A tryptophan on a strand, with a lysine for a neighbour, was the landmark of this site on the DUF3052 domain-containing protein. Beside it stretched a largely hydrophobic surface of strands, helix and loops, and the binder facing it was a nanobody.

Target sequence: MKRGFRVAVIGGPRDFRRVLGALPSSARLTSRLTTAMAMIIAFAPRASALERSFARWKRALAMNGSLWICWPKRTSANASDIDENAVRRCALAHGLVDVKVCAIDATWSGLKCVYRLADRT

Starting nanobody: QVQLQESGGGLVQPGGSLRLSCAASGSISSILLMGWYRQVPGKERELVATILFDGSTYFADSARGRFTISRGNAKNTVYLQMNNLKPEDTAVYYCWSARLFGGGPNTWGQGTQVTVSS

Computed backbone of the complex, before any changes:
């Protein structure tokens, strides 16, 4: 079965979900996880949310796909008990590896996680 | 508020090449995706190519292998290089962007006509 370009944005801001719903029907950007996602952009507002959800995100990710985990910057109004080290530790514990960190915007930071090359079939 | 301005469309022979440009201005720091859709009259706009904030790219099957998408050094301009153009590529090409935060709908450019004809 042919796999297309599919990007999921999970737990993002409410306005972004409305924008997703307004995209043309040919767009492959969604707020729902399916299978073999090329990219998942997942927002984790707290460490507990990250830990509860990580396995589900990993299961939905294509072997050559990217999981971006986003958490609130320490200076944002949404700051919580989650930070880069917590996100990295969770990813490594679940068998992914981090490859890039960056600011997503003024509020959110992101860590890009991928399957280890040895684990890709 | 993001504004998009396209350029580079025109008439080209089959097998030829064109490079489309899209310049974004305004509140560009929250842009998650930029890319290109195209529309043939009477049909829905269809995805052609997308570039994400991290530089990852994705293509529709009809464009894969013939088209490339890239971002300028300042990350506020996106280019679509179209090679080996076919009559089926004739359409209005729209730049679009999707923002991560700040609300509001996707932003569309006004479109640039690409015509592939002998």

Every structure and effect on binding described here came from computation, not experiment. Residues are numbered sequentially along each chain, not by an antibody scheme.

In the starting model, the nanobody's CDR2 covered target F5, M39 and the landmark pair, W68 and K112. CDR1 lay over target F16, L29 and I41, while CDR3 reached from target L23 to F43 and W108. Each variant was made from the parent sequence, meaning the best design up to that point.

L100Y replaced a CDR3 leucine that rested against target F43 and I104. The prediction: a worse binder. The variant could not be placed reliably on the target, so its contacts were unknown. Tyrosine may have been too bulky or too polar for this hydrophobic spot.

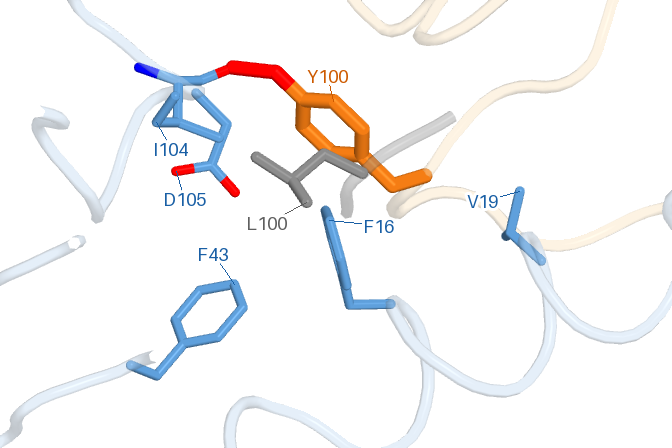
L100Y, with the old side chain in gray, the new one in orange, and target F16, V19, F43, I104 and D105 in blue. In every panel, a dashed line is a polar contact in that particular model; only those that persist from model to model count as bonds in the text.

G55D changed a CDR2 glycine that had no steady contact with the target. Set against the parent sequence, the variant's predicted binding was superior, and the mutation was carried forward. The aspartate found no steady partner either, and binder L100 lost its contact with target I104, so the contacts did not explain the gain.

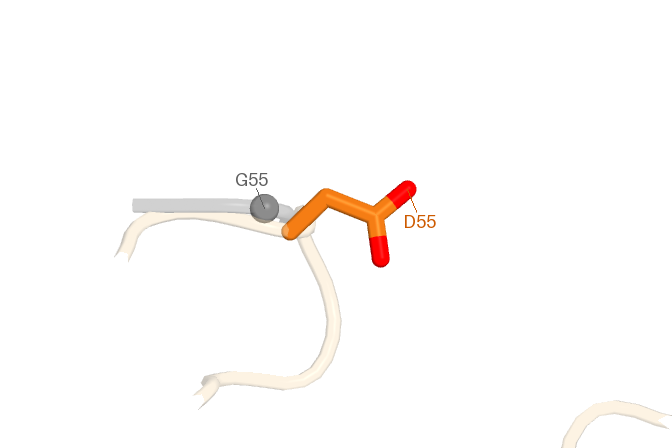
G55D, with no target residue near enough to be drawn.

F53M, Y58H and G104S came together. Binder F53 had lain against target W68, C102 and I104, Y58 had covered target F5, and G104 had grazed target V19. Placed in the parent sequence, they shifted predicted binding very unfavorably. No dependable pose emerged. Replacing large aromatic rings in CDR2 plausibly cost packing, but the blame could not be divided.

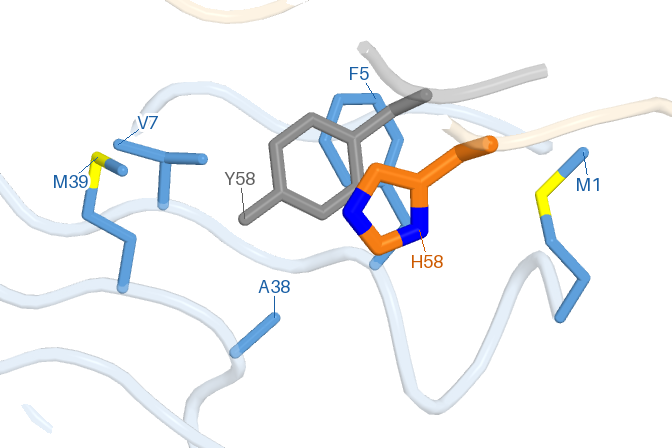
Y58H, shown with target F5, V7 and M39.

L100I altered the leucine that now touched target P13 and F43. Judged against the parent sequence, the variant's modelled hold was looser, and its position on the target was uncertain. Isoleucine matches leucine in size but branches nearer the backbone, which suggested that shape mattered here as well as hydrophobicity.

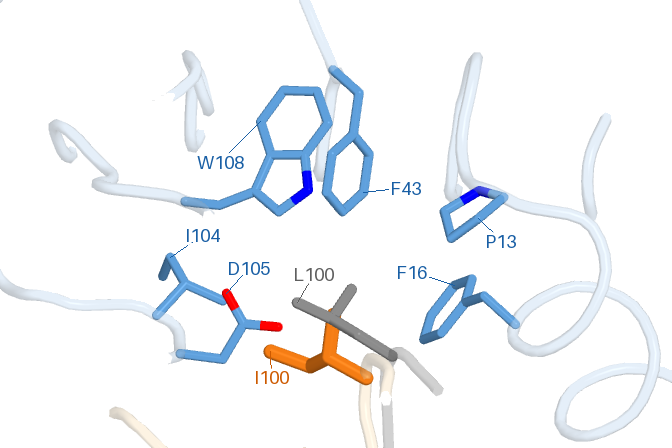
L100I among target P13, F16, F43 and I104.

F101A removed a CDR3 ring that leaned on target P13. The computed result: a worse binder. The model offered no trustworthy pose, but a methyl group probably covered too little of the surface around the proline.

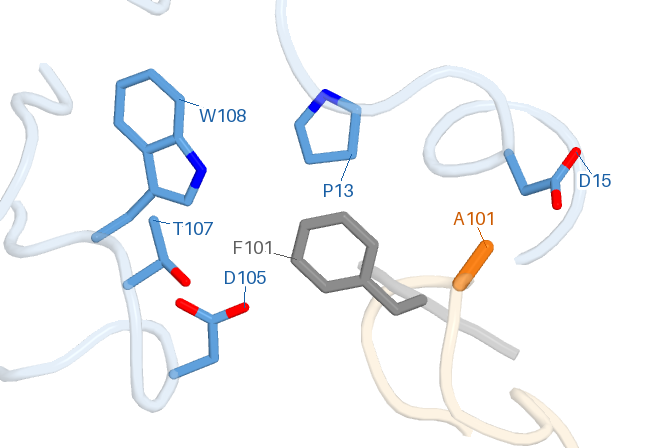
F101A beside target P13, D105 and W108.

A98V enlarged a CDR3 alanine in contact with target F16. Compared with the parent sequence, its predicted binding was far superior, and it joined G55D in the new parent. V98 touched target L29, as did binder L32. Binder W96 moved from target L23 to A27, and framework Y37 gained a hydrogen bond to target S26. A little extra hydrophobic bulk seemed to have seated several neighbours better against this target loop.

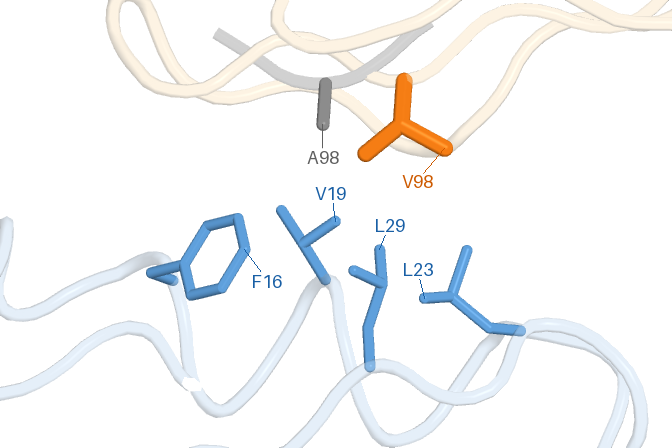
A98V with target F16, V19, L23 and L29.

F101V shrank the phenylalanine, which in this parent met target P13, F43, D105 and W108. The mutation shifted computed binding unfavorably. Valine kept target P13, F43 and D105 but did not reach W108. Binder W96 and V98 gained contacts with target L23 and F16 respectively, while binder Y37 lost its bond to target S26 and binder L100 left target F16. In this loop context, the smaller side chain apparently could not stand in for the ring.

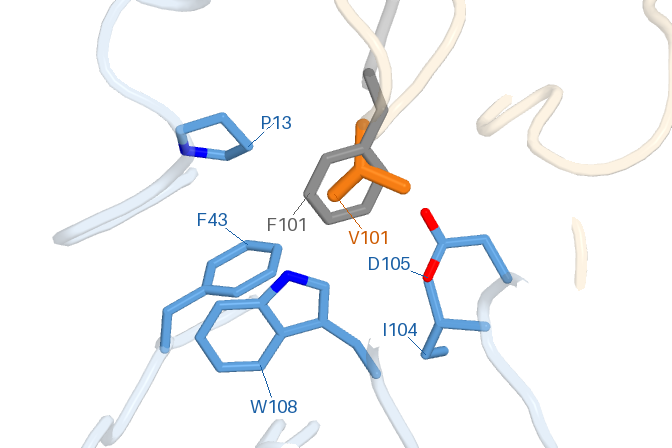
F101V facing target P13, F43, D105 and W108.

S29T, F53D and S56H were combined. Binder F53 had pressed on target W68 and I104, whereas S29 only brushed target I104, and S56 target M39 and K112. The predicted hold was much looser than the parent's, with no reliable pose. Putting a carboxylate against a hydrophobic patch was a likely cost, although F53D was never tested alone.

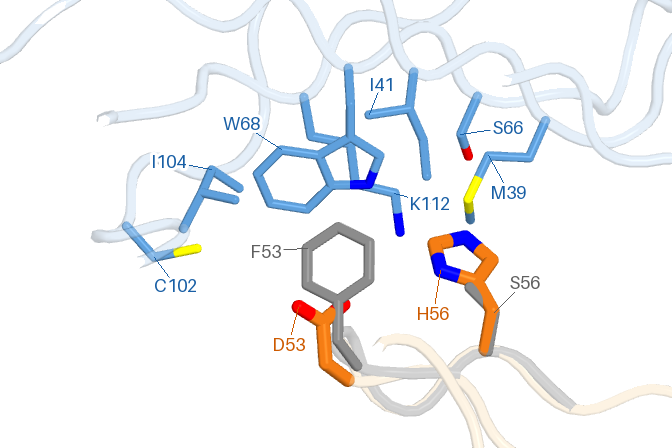
F53D and S56H laid onto the earlier design's pose, near target M39, W68, I104 and K112.

L32F enlarged a CDR1 leucine that sat against target L29. The prediction: a far worse binder. The ring lay on target F16 and I41 instead. Binder Y37 lost its hydrogen bonds to target S26 and the A27 backbone, and binder W96 slipped from target A27 back to L23. The added bulk appeared to undo much of the arrangement that had arrived with A98V.

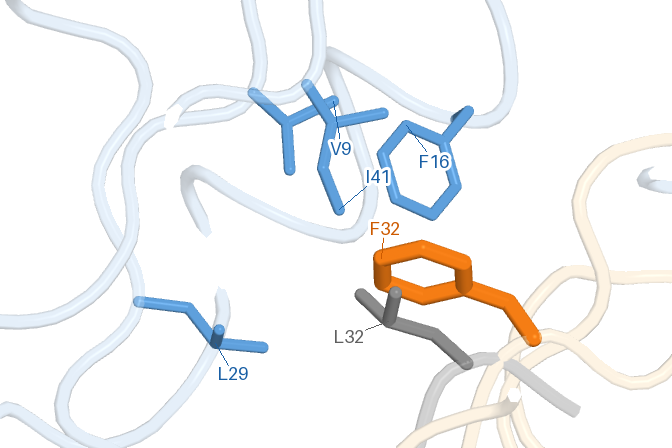
L32F amid target V9, F16, L29 and I41.

L33A, Y58K and N106Q changed residues that touched target L29, F5 and L23, respectively. Set against the parent sequence, the variant's computed binding was far inferior. It had no convincing pose. Thinner packing over target L29 and F5 was a reasonable guess, but the mutations' separate effects were hidden.

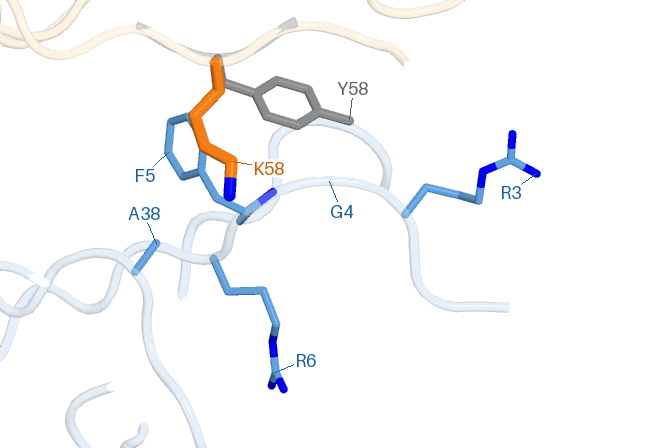
Y58K laid onto the earlier design's pose, near target R3, F5 and R6.

L52Y, Y58N and L100N altered both CDR2 and CDR3. Binder L52 had nestled among target F5, V7 and M39, Y58 had rested on target F5, and L100 had met target V9, F16 and F43. Together the mutations shifted predicted binding very unfavorably, and the nanobody settled in a different position. Y52 kept the leucine's partners, and N58 still touched target F5 and added a hydrogen bond to its backbone. N100 made no lasting contact, however, binder Y37 lost both hydrogen bonds, and binder V98 left target L29. A polar amide at the hydrophobic position 100 was a plausible cause, though it was not isolated.

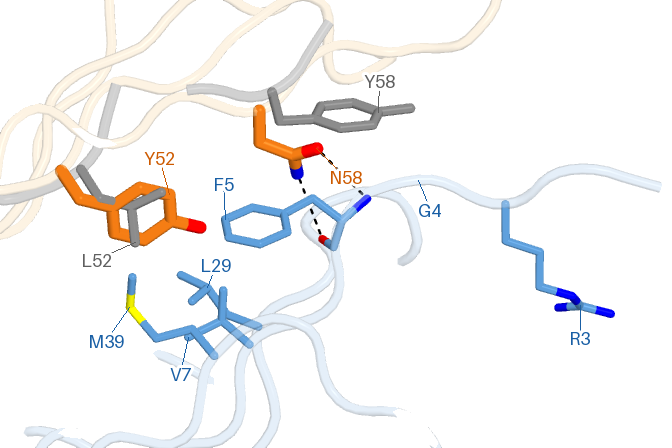
L52Y and Y58N with target F5, V7, L29 and M39.

Y58K was then made alone, removing the tyrosine that covered target F5. Judged against the parent sequence, the modelled hold was far looser, and the variant could not be placed with confidence. This mutation was therefore enough for a large loss. Lysine lacks a flat face to offer a phenylalanine, and its charge may also have suited the target's basic N-terminal stretch poorly.

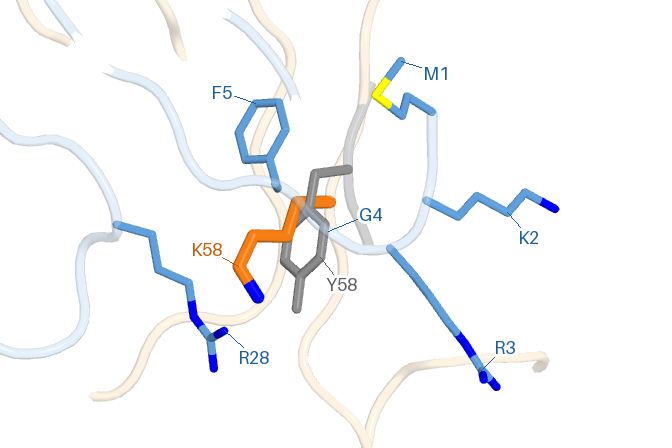
Y58K near target K2, R3, F5 and R28.

Y58N, R99I and G102A changed the same tyrosine over target F5, along with two CDR3 residues at the margin of the interface. Binder R99 had just reached target F16 and V19, and G102 had skimmed target D15. The computed result: a far worse binder. No reliable structure showed why. Losing the tyrosine ring was again a suspect, but either CDR3 mutation could also have disturbed that loop's shape.

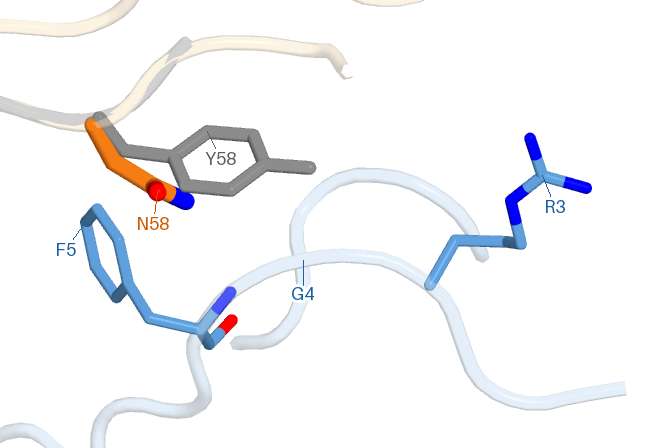
Y58N laid onto the earlier design's pose, beside target R3, G4 and F5.

L33M replaced a CDR1 leucine lying against target L29. The variant's predicted binding was about the same as the parent's, and the leucine was retained. Methionine only grazed target A27 and L29, while binder V98 traded target L29 for L23. A flexible hydrophobic side chain of similar size seemed tolerable here, without offering any advantage.

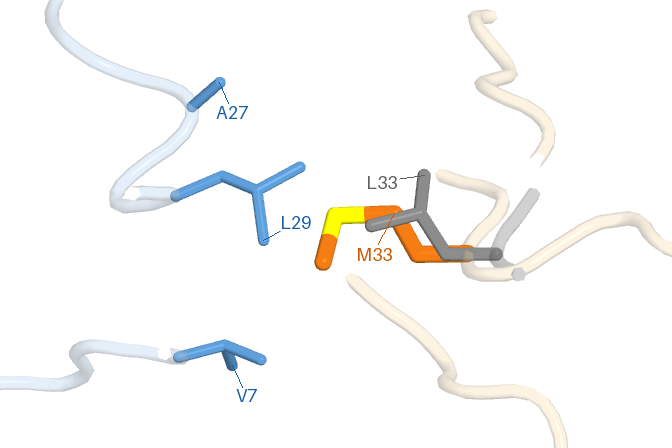
L33M with target V7, A27 and L29.

S56L enlarged a CDR2 serine that lightly touched target M39 and K112. Placed in the parent sequence, it shifted computed binding unfavorably. The leucine did pack against target F5 and M39, and binder W96 gained target P24, but binder Y37 lost its hydrogen bond to the backbone of target A27. The new hydrophobic contact apparently did not repay its cost, perhaps because a greasy side chain was a poor neighbour for the charged target K112.

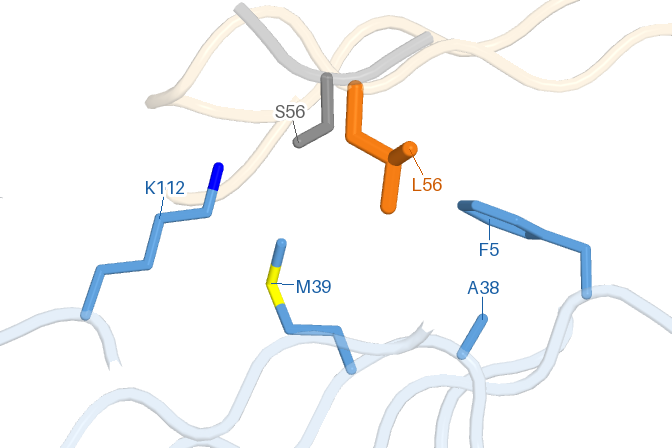
S56L beside target F5, M39 and K112.

S30G, F101V and G103P were made together. Binder S30 in CDR1 had no regular partner, F101 met target P13, F43, D105 and W108, and the backbone of G103 formed a hydrogen bond to target D15. Judged against the parent sequence, the predicted hold was firmer, and all three mutations were carried forward. G30 formed a hydrogen bond with target I104, backbone to backbone. V101 kept all the ring's partners and added target I104, while P103 made no persistent contact. Binder W96 and V98 gained target L23, and binder L100 exchanged target F16 for I41.

Since F101V alone had lowered predicted binding, the gain depended on one or both of its companions. Glycine may have let CDR1 approach the target more closely, and proline may have held CDR3 in a shape that suited valine, but neither effect was isolated.

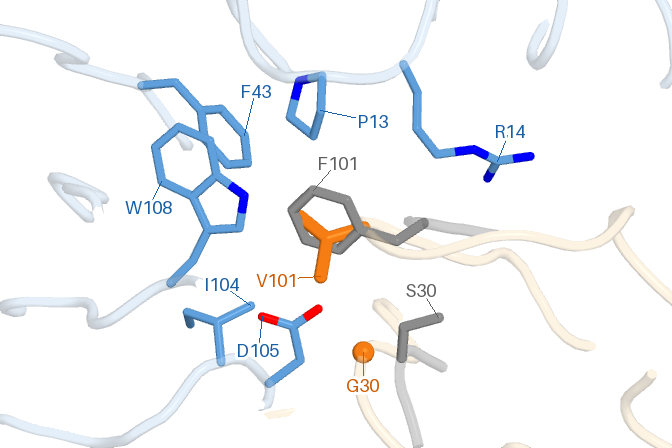
F101V and S30G with target P13, F43, I104, D105 and W108.

L33P, D54T and G102S changed one residue in each CDR. Binder L33 had leaned on target L29, and G102 had brushed target R14 and D105. Binder D54 had engaged the landmark pair, lying against target W68 with a hydrogen bond to it and forming a salt bridge with target K112. The prediction: a far worse binder. The nanobody moved on the target, leaving P33 on target L23 and S102 without a steady partner. T54 touched target M39 and W68 but made neither polar interaction. Binder L32 left target L29 and binder Y37 lost its hydrogen bonds, although new contacts formed elsewhere. The missing charge at 54 and proline's backbone constraint at 33 were both credible causes.

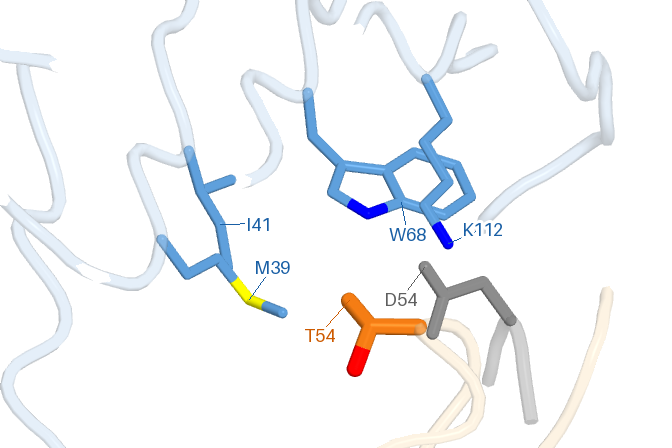
D54T among target M39, I41, W68 and K112.

G30H, V98Y and V101W put rings in place of three small residues. Binder G30 had bonded to the backbone of target I104, V98 had touched target L23 and L29, and V101 had sat among target P13, F43, I104, D105 and W108. Set against the parent sequence, the variant's computed binding was far inferior. H30 rested on target D105 without the backbone bond, Y98 turned to target F16 and V19, and W101 lost target F43 and I104. Once more binder L32 left target L29 and binder Y37 lost both hydrogen bonds. The combined bulk probably kept the nanobody from seating as before, though no single ring could be blamed.

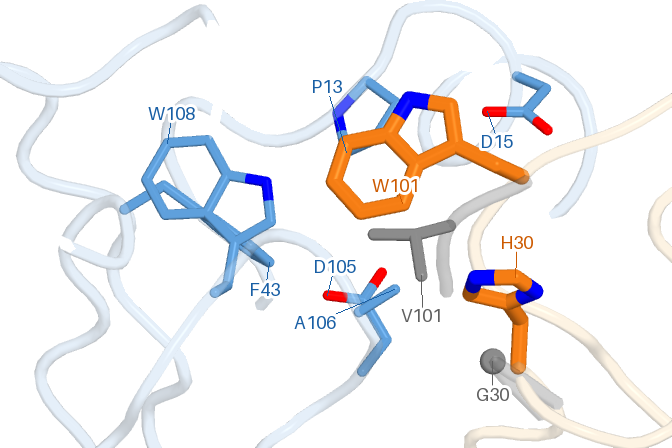
V101W and G30H, with the old binder laid onto the new pose, near target P13, F43, D105 and W108.

The best design overall carried S30G, G55D, A98V, F101V and G103P. Its predicted binding was far better than that of the starting nanobody, and its interface was modelled with confidence.

Final nanobody: QVQLQESGGGLVQPGGSLRLSCAASGSISGILLMGWYRQVPGKERELVATILFDDSTYFADSARGRFTISRGNAKNTVYLQMNNLKPEDTAVYYCWSVRLVGPGPNTWGQGTQVTVSS

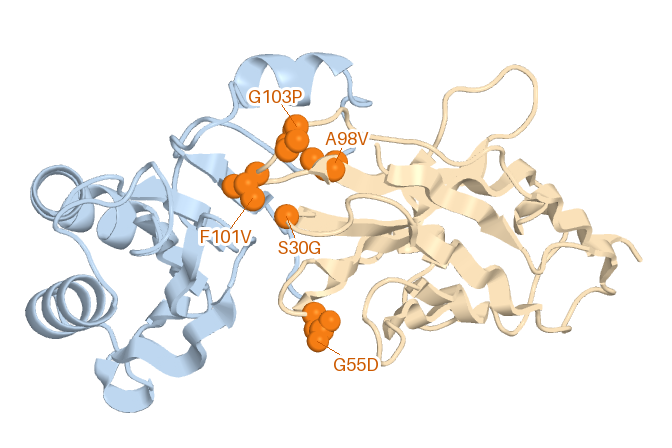
The whole final complex, with the target in pale blue, the binder in pale orange, and side chains that differ from the start as orange spheres.

The predictions favored a closely fitted hydrophobic surface with a few well-placed polar groups. In CDR2, that meant binder L52 and the aromatic Y58 over target F5, the F53 ring against target I41, W68 and I104, and the acidic D54 paired with target W68 and K112. Of these four, only Y58 was tested alone. Aspartate was also favored at binder position 55, for no visible reason.

Elsewhere the models preferred medium-sized aliphatic side chains: binder L32, L33 and V98 around target L29, with methionine tolerated at 33, and binder L100 against target V9, I41 and F43. Valine at binder position 101 was favored only in the company of G30 and P103, and without them phenylalanine did better. Binder Y37's hydrogen bonds to target S26 and A27 were a useful sign of fit, since one or both vanished in many of the poorer variants.

The predictions argued against a ring at binder position 32, leucine at 56, lysine at 58, tyrosine or isoleucine at 100, and alanine at 101. Less directly, the combined variants warned against polar residues at 53 and 100, removing the charge at 54, proline at 33, and crowding positions 30, 98 and 101 with large rings.